Designing a minibinder against TusC

The starting design was a 70-residue, three-helix minibinder set against TusC, a sulfurtransferase complex subunit from Gammaproteobacteria. Nothing was measured in a laboratory: all structures and all changes in binding were computed.

Target sequence: MKTLTFLARQAPFGSSSAKACLDMVLASAVFEQQVNYVFMDDGVWQLVRGHAPEGIGAKNVMAALQALELYGVEHIYALEESLTERQLTQAHLQIPVRLCSRAELSALVQSSDVVTAL

Starting binder sequence: HRYTLAEILAGFQEIGKSLPPRVRRLYNPLADLDLDIFRRLGIFSVDEEQYQAAIRSMGRIAARVKKRLQ

Folding the sequences together gives this model.
């Protein structure tokens, strides 16, 4: 079993990177890998309800909650610095995530066998 | 013996046949997955141990879905 860390860095709008990252997380979990799913930079917008009012952002978050829990993905983080820089708090987030500092993120990355940023 | 991506997806679909069609997308979002996602993960084929791990995982997920439908 390897530990794979995915850095979700892109907003849910205008590109397929957010969905691709989710799909990679789910596929890795199916092969019994330990997954760390980290939202940082503009990726934190994926966690915010209603940020994509055309329905895509809210539906993606709801689907992610069901798929992540069903697939046993339990280590979900948001970089606190990224939230603060965007004036976001826990109240803005659609799902509970573990907030992490930059130092904690660095430690997480250092302990991972593979790190993928999208 | 190595399994192709097509054989892996066929195995997932077979397990999913025990679920009503309306919930299969919830159980197996990977059934609609672009195979390029596997390739981006470096997965082009798998050995028996990897295949059985994936089948076990999808079987566990299917069981959880069935329990929630009860």
């Amino acid at each position: 079993m390897k530990t794979l860390t995915f850095l979700a860095r892109q907003a849910p709008f205008g590109s397929s990177s957010a969905k691709a990252c989710l799909d990679m997380v789910l596929a890795s979990a199916v092969f019994e890998q330990q997954v760390n799913y980290v939202f940082m930079d503009d990726g934190v917008w994926q966690l915010v309800r209603g940020h994509a009012p055309e329905g895509i952002g809210a539906k993606n978050v709801m689907a992610a909650l069901q798929a992540l829990e069903l697939y046993g993905v339990e280590h979900i983080y948001a970089l606190e610095e990224s939230l603060t820089e965007r004036q976001l708090t826990q109240a803005h987030l659609q799902i509970p995530v573990r907030l992490c500092s930059r130092a904690e993120l660095s430690a997480l990355v250092q302990s991972s066998d593979v790190v993928t940023a999208l | 013996h190595r399994y192709t991506l097509a054989e892996i997806l066929a195995g997932f679909q077979e397990i999913g046949k025990s679920l009503p069609p309306r919930v299969r997308r919830l159980y197996n979002p990977l059934a609609d997955l672009d195979l390029d996602i596997f390739r981006r993960l470096g997965i082009f084929s798998v050995d028996e141990e990897q295949y059985q791990a994936a089948i076990r995982s999808m079987g566990r997920i299917a069981a959880r879905v069935k329990k929630r439908l009860q």

The binder's second and third helices supplied most of the interface. Binder I8, F38, I43, V46 and A54 gathered around target F31, while binder F12, S57 and M58 met target V30. Binder L26, I61, R64, V65 and R68 lay against target L70, and binder L33 and I37 rested on target D23. Beside this largely nonpolar surface, binder R56 and R68 formed salt bridges with target E32 and E69, respectively. Each trial made one or more replacements in the current lead, meaning the best binder so far.

Trial 1. The takeaway for M58H was that predicted binding deteriorated. In the third helix, binder M58 had lain against target V30 and Y71, whereas histidine found no lasting contact. Binder L30 picked up target Y71, but binder V65 lost target L70. In this setting, a flexible, nonpolar methionine seemed to suit the patch better than a polar ring. The starting design remained the current lead.

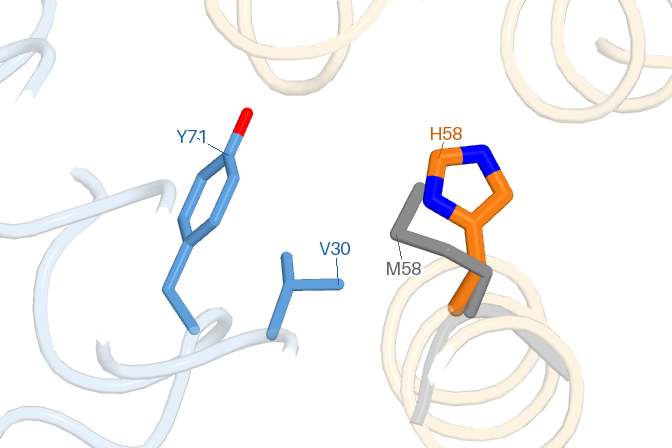
Binder M58H beside target V30 and Y71, with the old side chain gray, the new one orange and target residues blue. Only one of the repeated predictions is pictured each time, with dashes for its possible hydrogen bonds; the text counts only contacts that most of the models share.

Trial 2. The I37P/R40F/A54E variant was predicted to be a far weaker binder than the current lead. Binder I37 had touched target A20, D23 and M24, binder R40 had only grazed the surface, and binder A54 had sat against target F31. The variant could not be placed reliably. Proline may have disrupted the second helix, and glutamate may have put a charge against an aromatic ring, but no single replacement could be blamed.

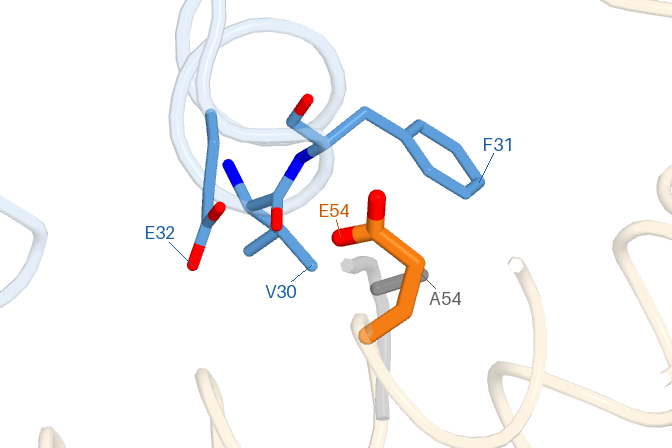
Binder A54E with target V30, F31 and E32.

Trial 3. As I read the prediction, I37R was a loss for binding. The arginine, in the second helix, kept target M24 and reached target L118, but gave up target A20 and D23. Binder L33 and L41 gained contacts, while binder I43 lost target F31 and binder M58 lost target Y71. No salt bridge to target D23 appeared, so the long, charged side chain apparently shifted the fit without finding a partner.

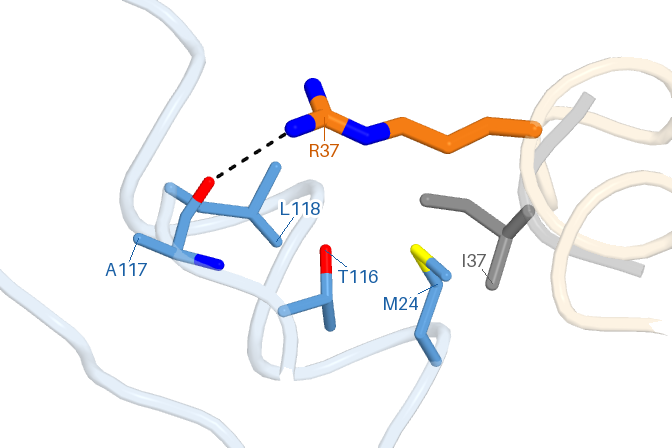
Binder I37R with target M24, T116, A117 and L118, the old binder superimposed on the new pose.

Trial 4. L33E likely favored complex formation, according to the model. Leucine at this second-helix position had simply rested against target D23. Glutamate kept that contact and added a salt bridge to target K19. It also brought its negative charge close to that of target D23, but the attraction to lysine plausibly outweighed the repulsion. The L33E design became the current lead.

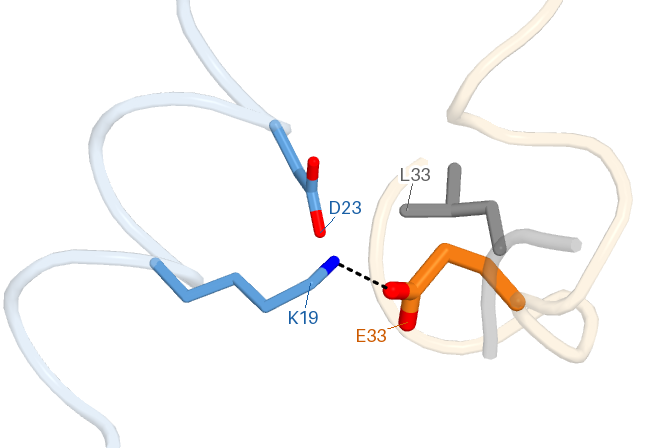
Binder L33E with target K19 and D23.

Trial 5. Against the current lead, Q50M was predicted to make a far poorer binder. Binder Q50, in the third helix, had brushed target F31, and methionine held no stable contact. In the second helix, binder Y27 lost its backbone hydrogen bond to target Y71, binder P29 left that same residue, and binder L26 left target Q66. Binder D34 also came near the like charge of target D23. The cost seemed to lie in a wider shift of the interface.

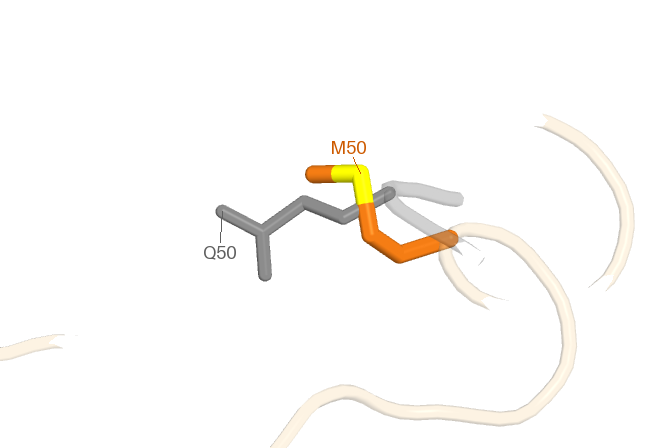
Binder Q50M, with no target residue near enough to be drawn.

Trial 6. With the current lead as the baseline, P20S sharply lowered predicted affinity for the target. Neither residue at this loop position made a lasting contact, so direct interactions did not explain the result. Elsewhere, binder L26 lost target Q66 and L70, and binder V46 lost target F31. Proline restricts the backbone and may have helped hold the helices in place.

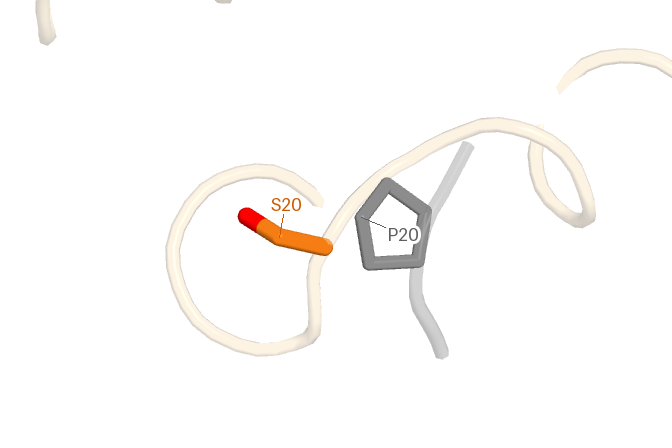
Binder P20S, with no target residue within drawing range.

Trial 7. For F12Y, the upshot was that modelled binding deteriorated badly. Binder F12 had reached from the first helix to target V30, and with tyrosine there was no dependable bound arrangement. Tyrosine adds only a hydroxyl, but that group needs room and, if buried, a hydrogen-bonding partner. This site may have offered neither.

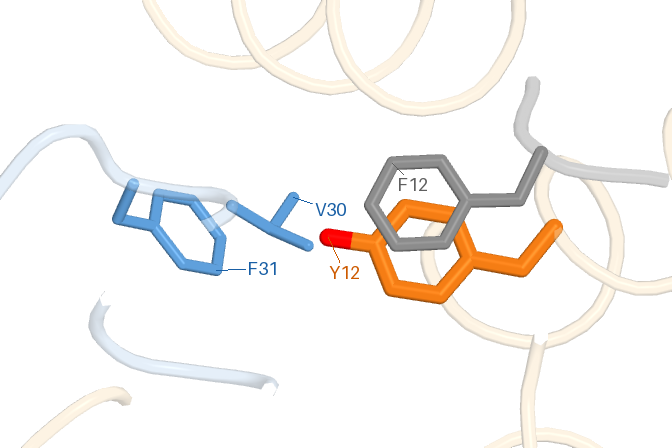
Binder F12Y with target V30 and F31.

Trial 8. The R56Y variant was computed to bind much more weakly than the current lead. Binder R56, in the third helix, had formed a salt bridge with target E32, while the neutral tyrosine made no persistent contact. Binder E33 also lost target K19 and D23, and binder L26 lost target Q66. The charge pair at position 56 probably helped to position the whole binder.

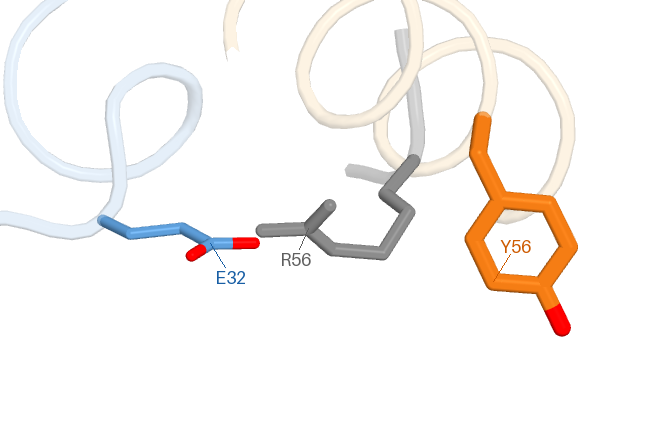
Binder R56Y with target E32.

Trial 9. To my eye, Y27M/R60M/R64L was a large loss for predicted binding. Binder Y27 had made a backbone hydrogen bond to target Y71. In the third helix, binder R60 had paired with target E32, and binder R64 had hydrogen-bonded to the backbone of target L70. No trustworthy complex emerged. Nonpolar side chains cannot reproduce the arginines' polar bonds, which offered a possible reason, although the replacements were not separated.

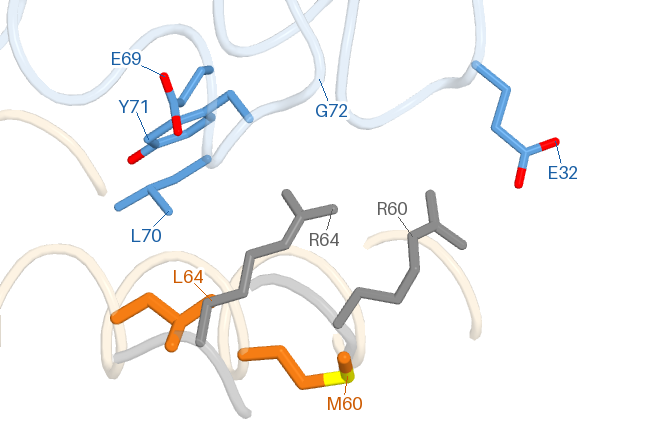
Binder R64L and R60M with target E32, E69, L70, Y71 and G72.

Trial 10. S57H was expected to strongly disfavor complex formation. Binder S57, in the third helix, had nestled against target V30 and hydrogen-bonded to its backbone. With histidine, the binder's placement became uncertain. Serine can bond to a backbone across a very narrow gap, and a ring was probably too bulky for that space.

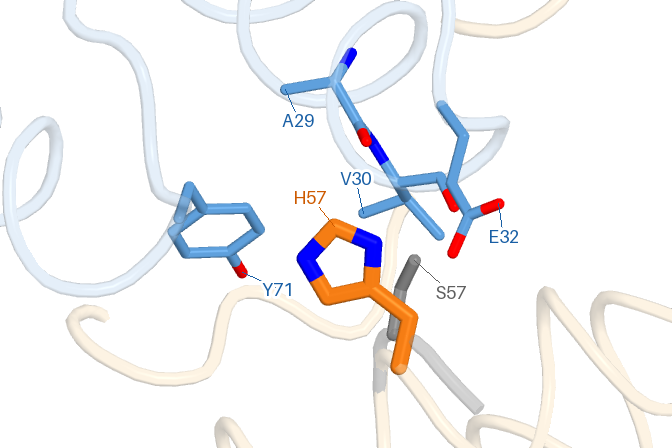
Binder S57H with target A29, V30, E32 and Y71.

Trial 11. Compared with the current lead, L26I/I61L/R64Q was predicted to leave a much poorer binder. Binder L26 had touched target Q66 and L70, binder I61 had covered target L70 and Y71, and binder R64 had bonded to the backbone of target L70. The variant had no reliable pose to inspect. Leucine and isoleucine branch differently, and glutamine is shorter than arginine, so any of these changes might have spoiled the fit around target L70.

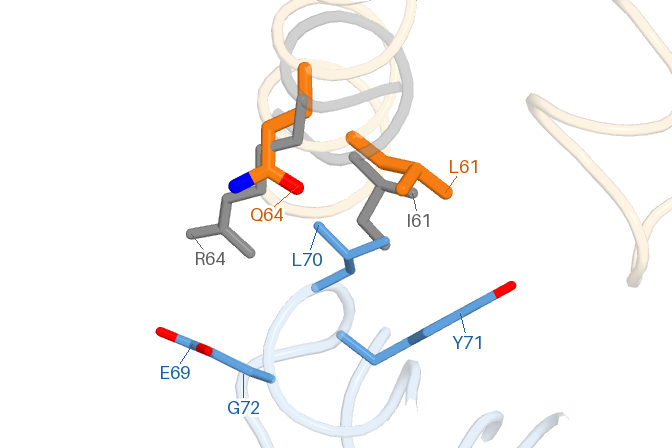
Binder I61L and R64Q with target E69, L70, Y71 and G72.

Trial 12. Taking the current lead as the baseline, L30I/E33G/Q50I lowered computed affinity. Binder residue 30 moved from target D23 and A27 to target A27 and V30, and binder I50 settled against target F31, which glutamine had only skimmed. Glycine at binder position 33 gave up the salt bridge to target K19. Binder Y27 gained target L70, but binder L26 and V46 lost their contacts. Removing the charge pair and putting glycine in a helix may have outweighed the new packing, though neither effect was isolated.

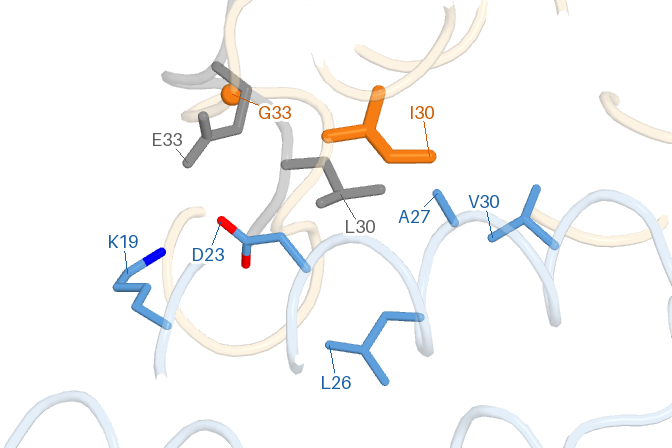
Binder L30I and E33G with target K19, D23, L26, A27 and V30.

Trial 13. The takeaway for D34T/Q50M/M58H was that predicted binding improved greatly. Binder D34, in the second helix, had held no stable contact, whereas threonine lay against target V30 and hydrogen-bonded to target Y71. Binder M50 now rested firmly on target F31, while binder H58 only grazed target V30 and Y71. Binder L30 gained a backbone hydrogen bond to target Y71, binder I37 reached target L26, and binder F38 reached target V30, as binder F12 and L26 lost their contacts. Q50M alone, and M58H alone in the starting design, had both fared worse. Threonine, with its methyl and hydroxyl groups, may have supported a shifted fit that accommodated them, but D34T was never tried alone, so the credit belonged to the combination. This design, still carrying L33E, became the current lead.

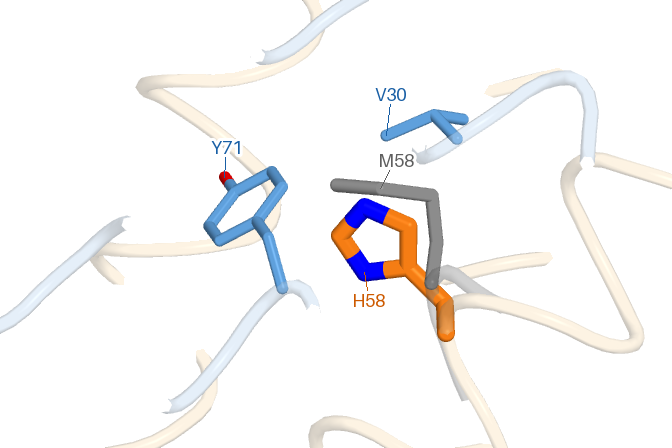
Binder M58H with target V30 and Y71.

Trial 14. The L30I/A53G/R60Q variant was predicted to bind about as well as the current lead. Binder residue 30 exchanged its backbone hydrogen bond to target Y71 for a packing contact. In the third helix, binder G53 barely reached the target where alanine had met target F31 and E32, and binder Q60 dropped the salt bridge to target E32. Binder V65 lost target L70, but binder H58 gained target V30 and binder E33 moved clear of target D23. Gains and losses may have cancelled, and the replacements were not carried forward.

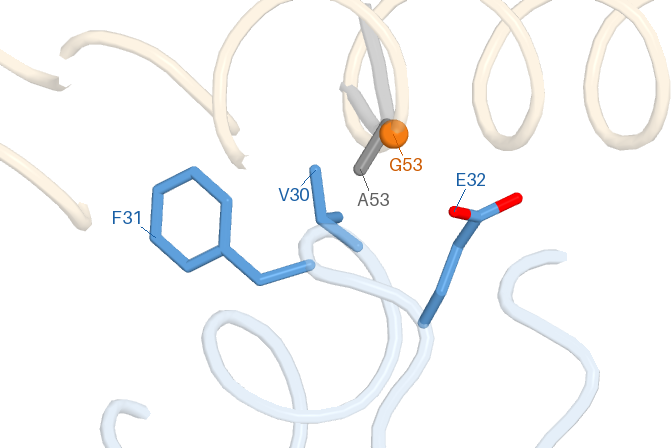
Binder A53G with target V30, F31 and E32.

Trial 15. As I saw it, I43V/A53L/A54R was a heavy loss for modelled binding. Binder I43, in a loop, had just brushed target F31. Binder A53 and A54, in the third helix, had both sat against that ring, with A53 also meeting target E32. The variant could not be seated with any certainty. Larger side chains probably crowded this close approach, a reading consistent with trial 2, although position 54 was never changed alone.

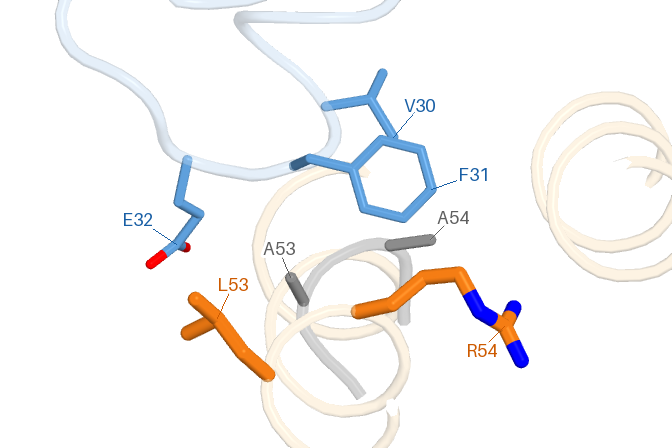
Binder A53L and A54R with target V30, F31 and E32.

Trial 16. R68K likely left complex formation about unchanged, going by the prediction. Near the end of the third helix, lysine preserved arginine's salt bridge with target E69 but lost its contact with target L70. A positive charge seemed to be sufficient here, and the current lead kept R68.

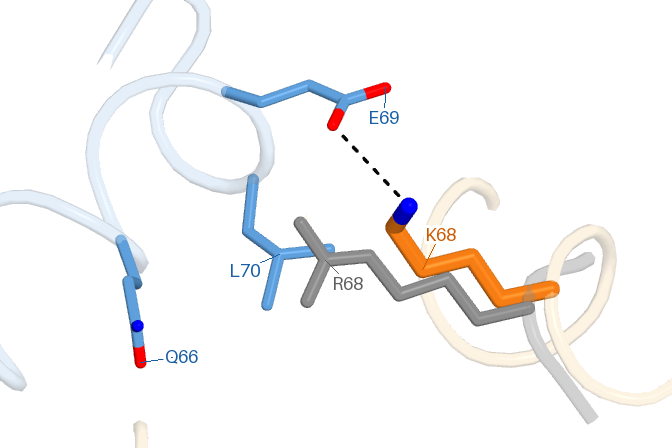
Binder R68K with target Q66, E69 and L70.

The best design overall came from trial 13. It carried L33E/D34T/Q50M/M58H and was predicted to bind far better than the starting design, with a confidently modelled interface.

Final binder sequence: HRYTLAEILAGFQEIGKSLPPRVRRLYNPLADETLDIFRRLGIFSVDEEMYQAAIRSHGRIAARVKKRLQ

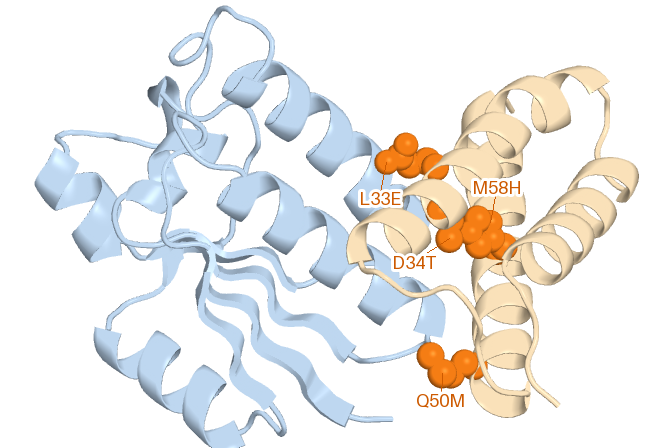
The whole final complex, with the target pale blue, the binder pale orange and side chains that differ from the start shown as orange spheres.

The predictions favored a binder that covered target V30, F31, L70 and Y71 with closely fitting, mostly nonpolar side chains. Binder F38, V46, M50, A53 and A54 surrounded target F31, binder I61 and V65 met target Y71 and L70, and binder I37 and L41 extended the cover toward target D23. Small hydroxyl-bearing residues suited the middle, where binder S57 bonded to the backbone of target A29 and V30, and binder T34 bonded to target Y71. Binder T34, M50 and H58 were favored as a set.

Around the edge, the predictions favored positive side chains. Binder R56 paired with target E32, binder R40 with target D23, and arginine or lysine at binder position 68 with target E69, while binder R64 held the backbone of target L70. Binder R60 appeared more dispensable. Glutamate was preferred to leucine at binder position 33, although its salt bridge to target K19 was absent from the final interface. The predictions argued against histidine at binder position 57, tyrosine at 12 or 56, arginine at 37 and serine in place of the loop proline at 20. On the less direct evidence of combined replacements, they also argued against bulky residues at binder positions 53 and 54 and against giving up binder R64.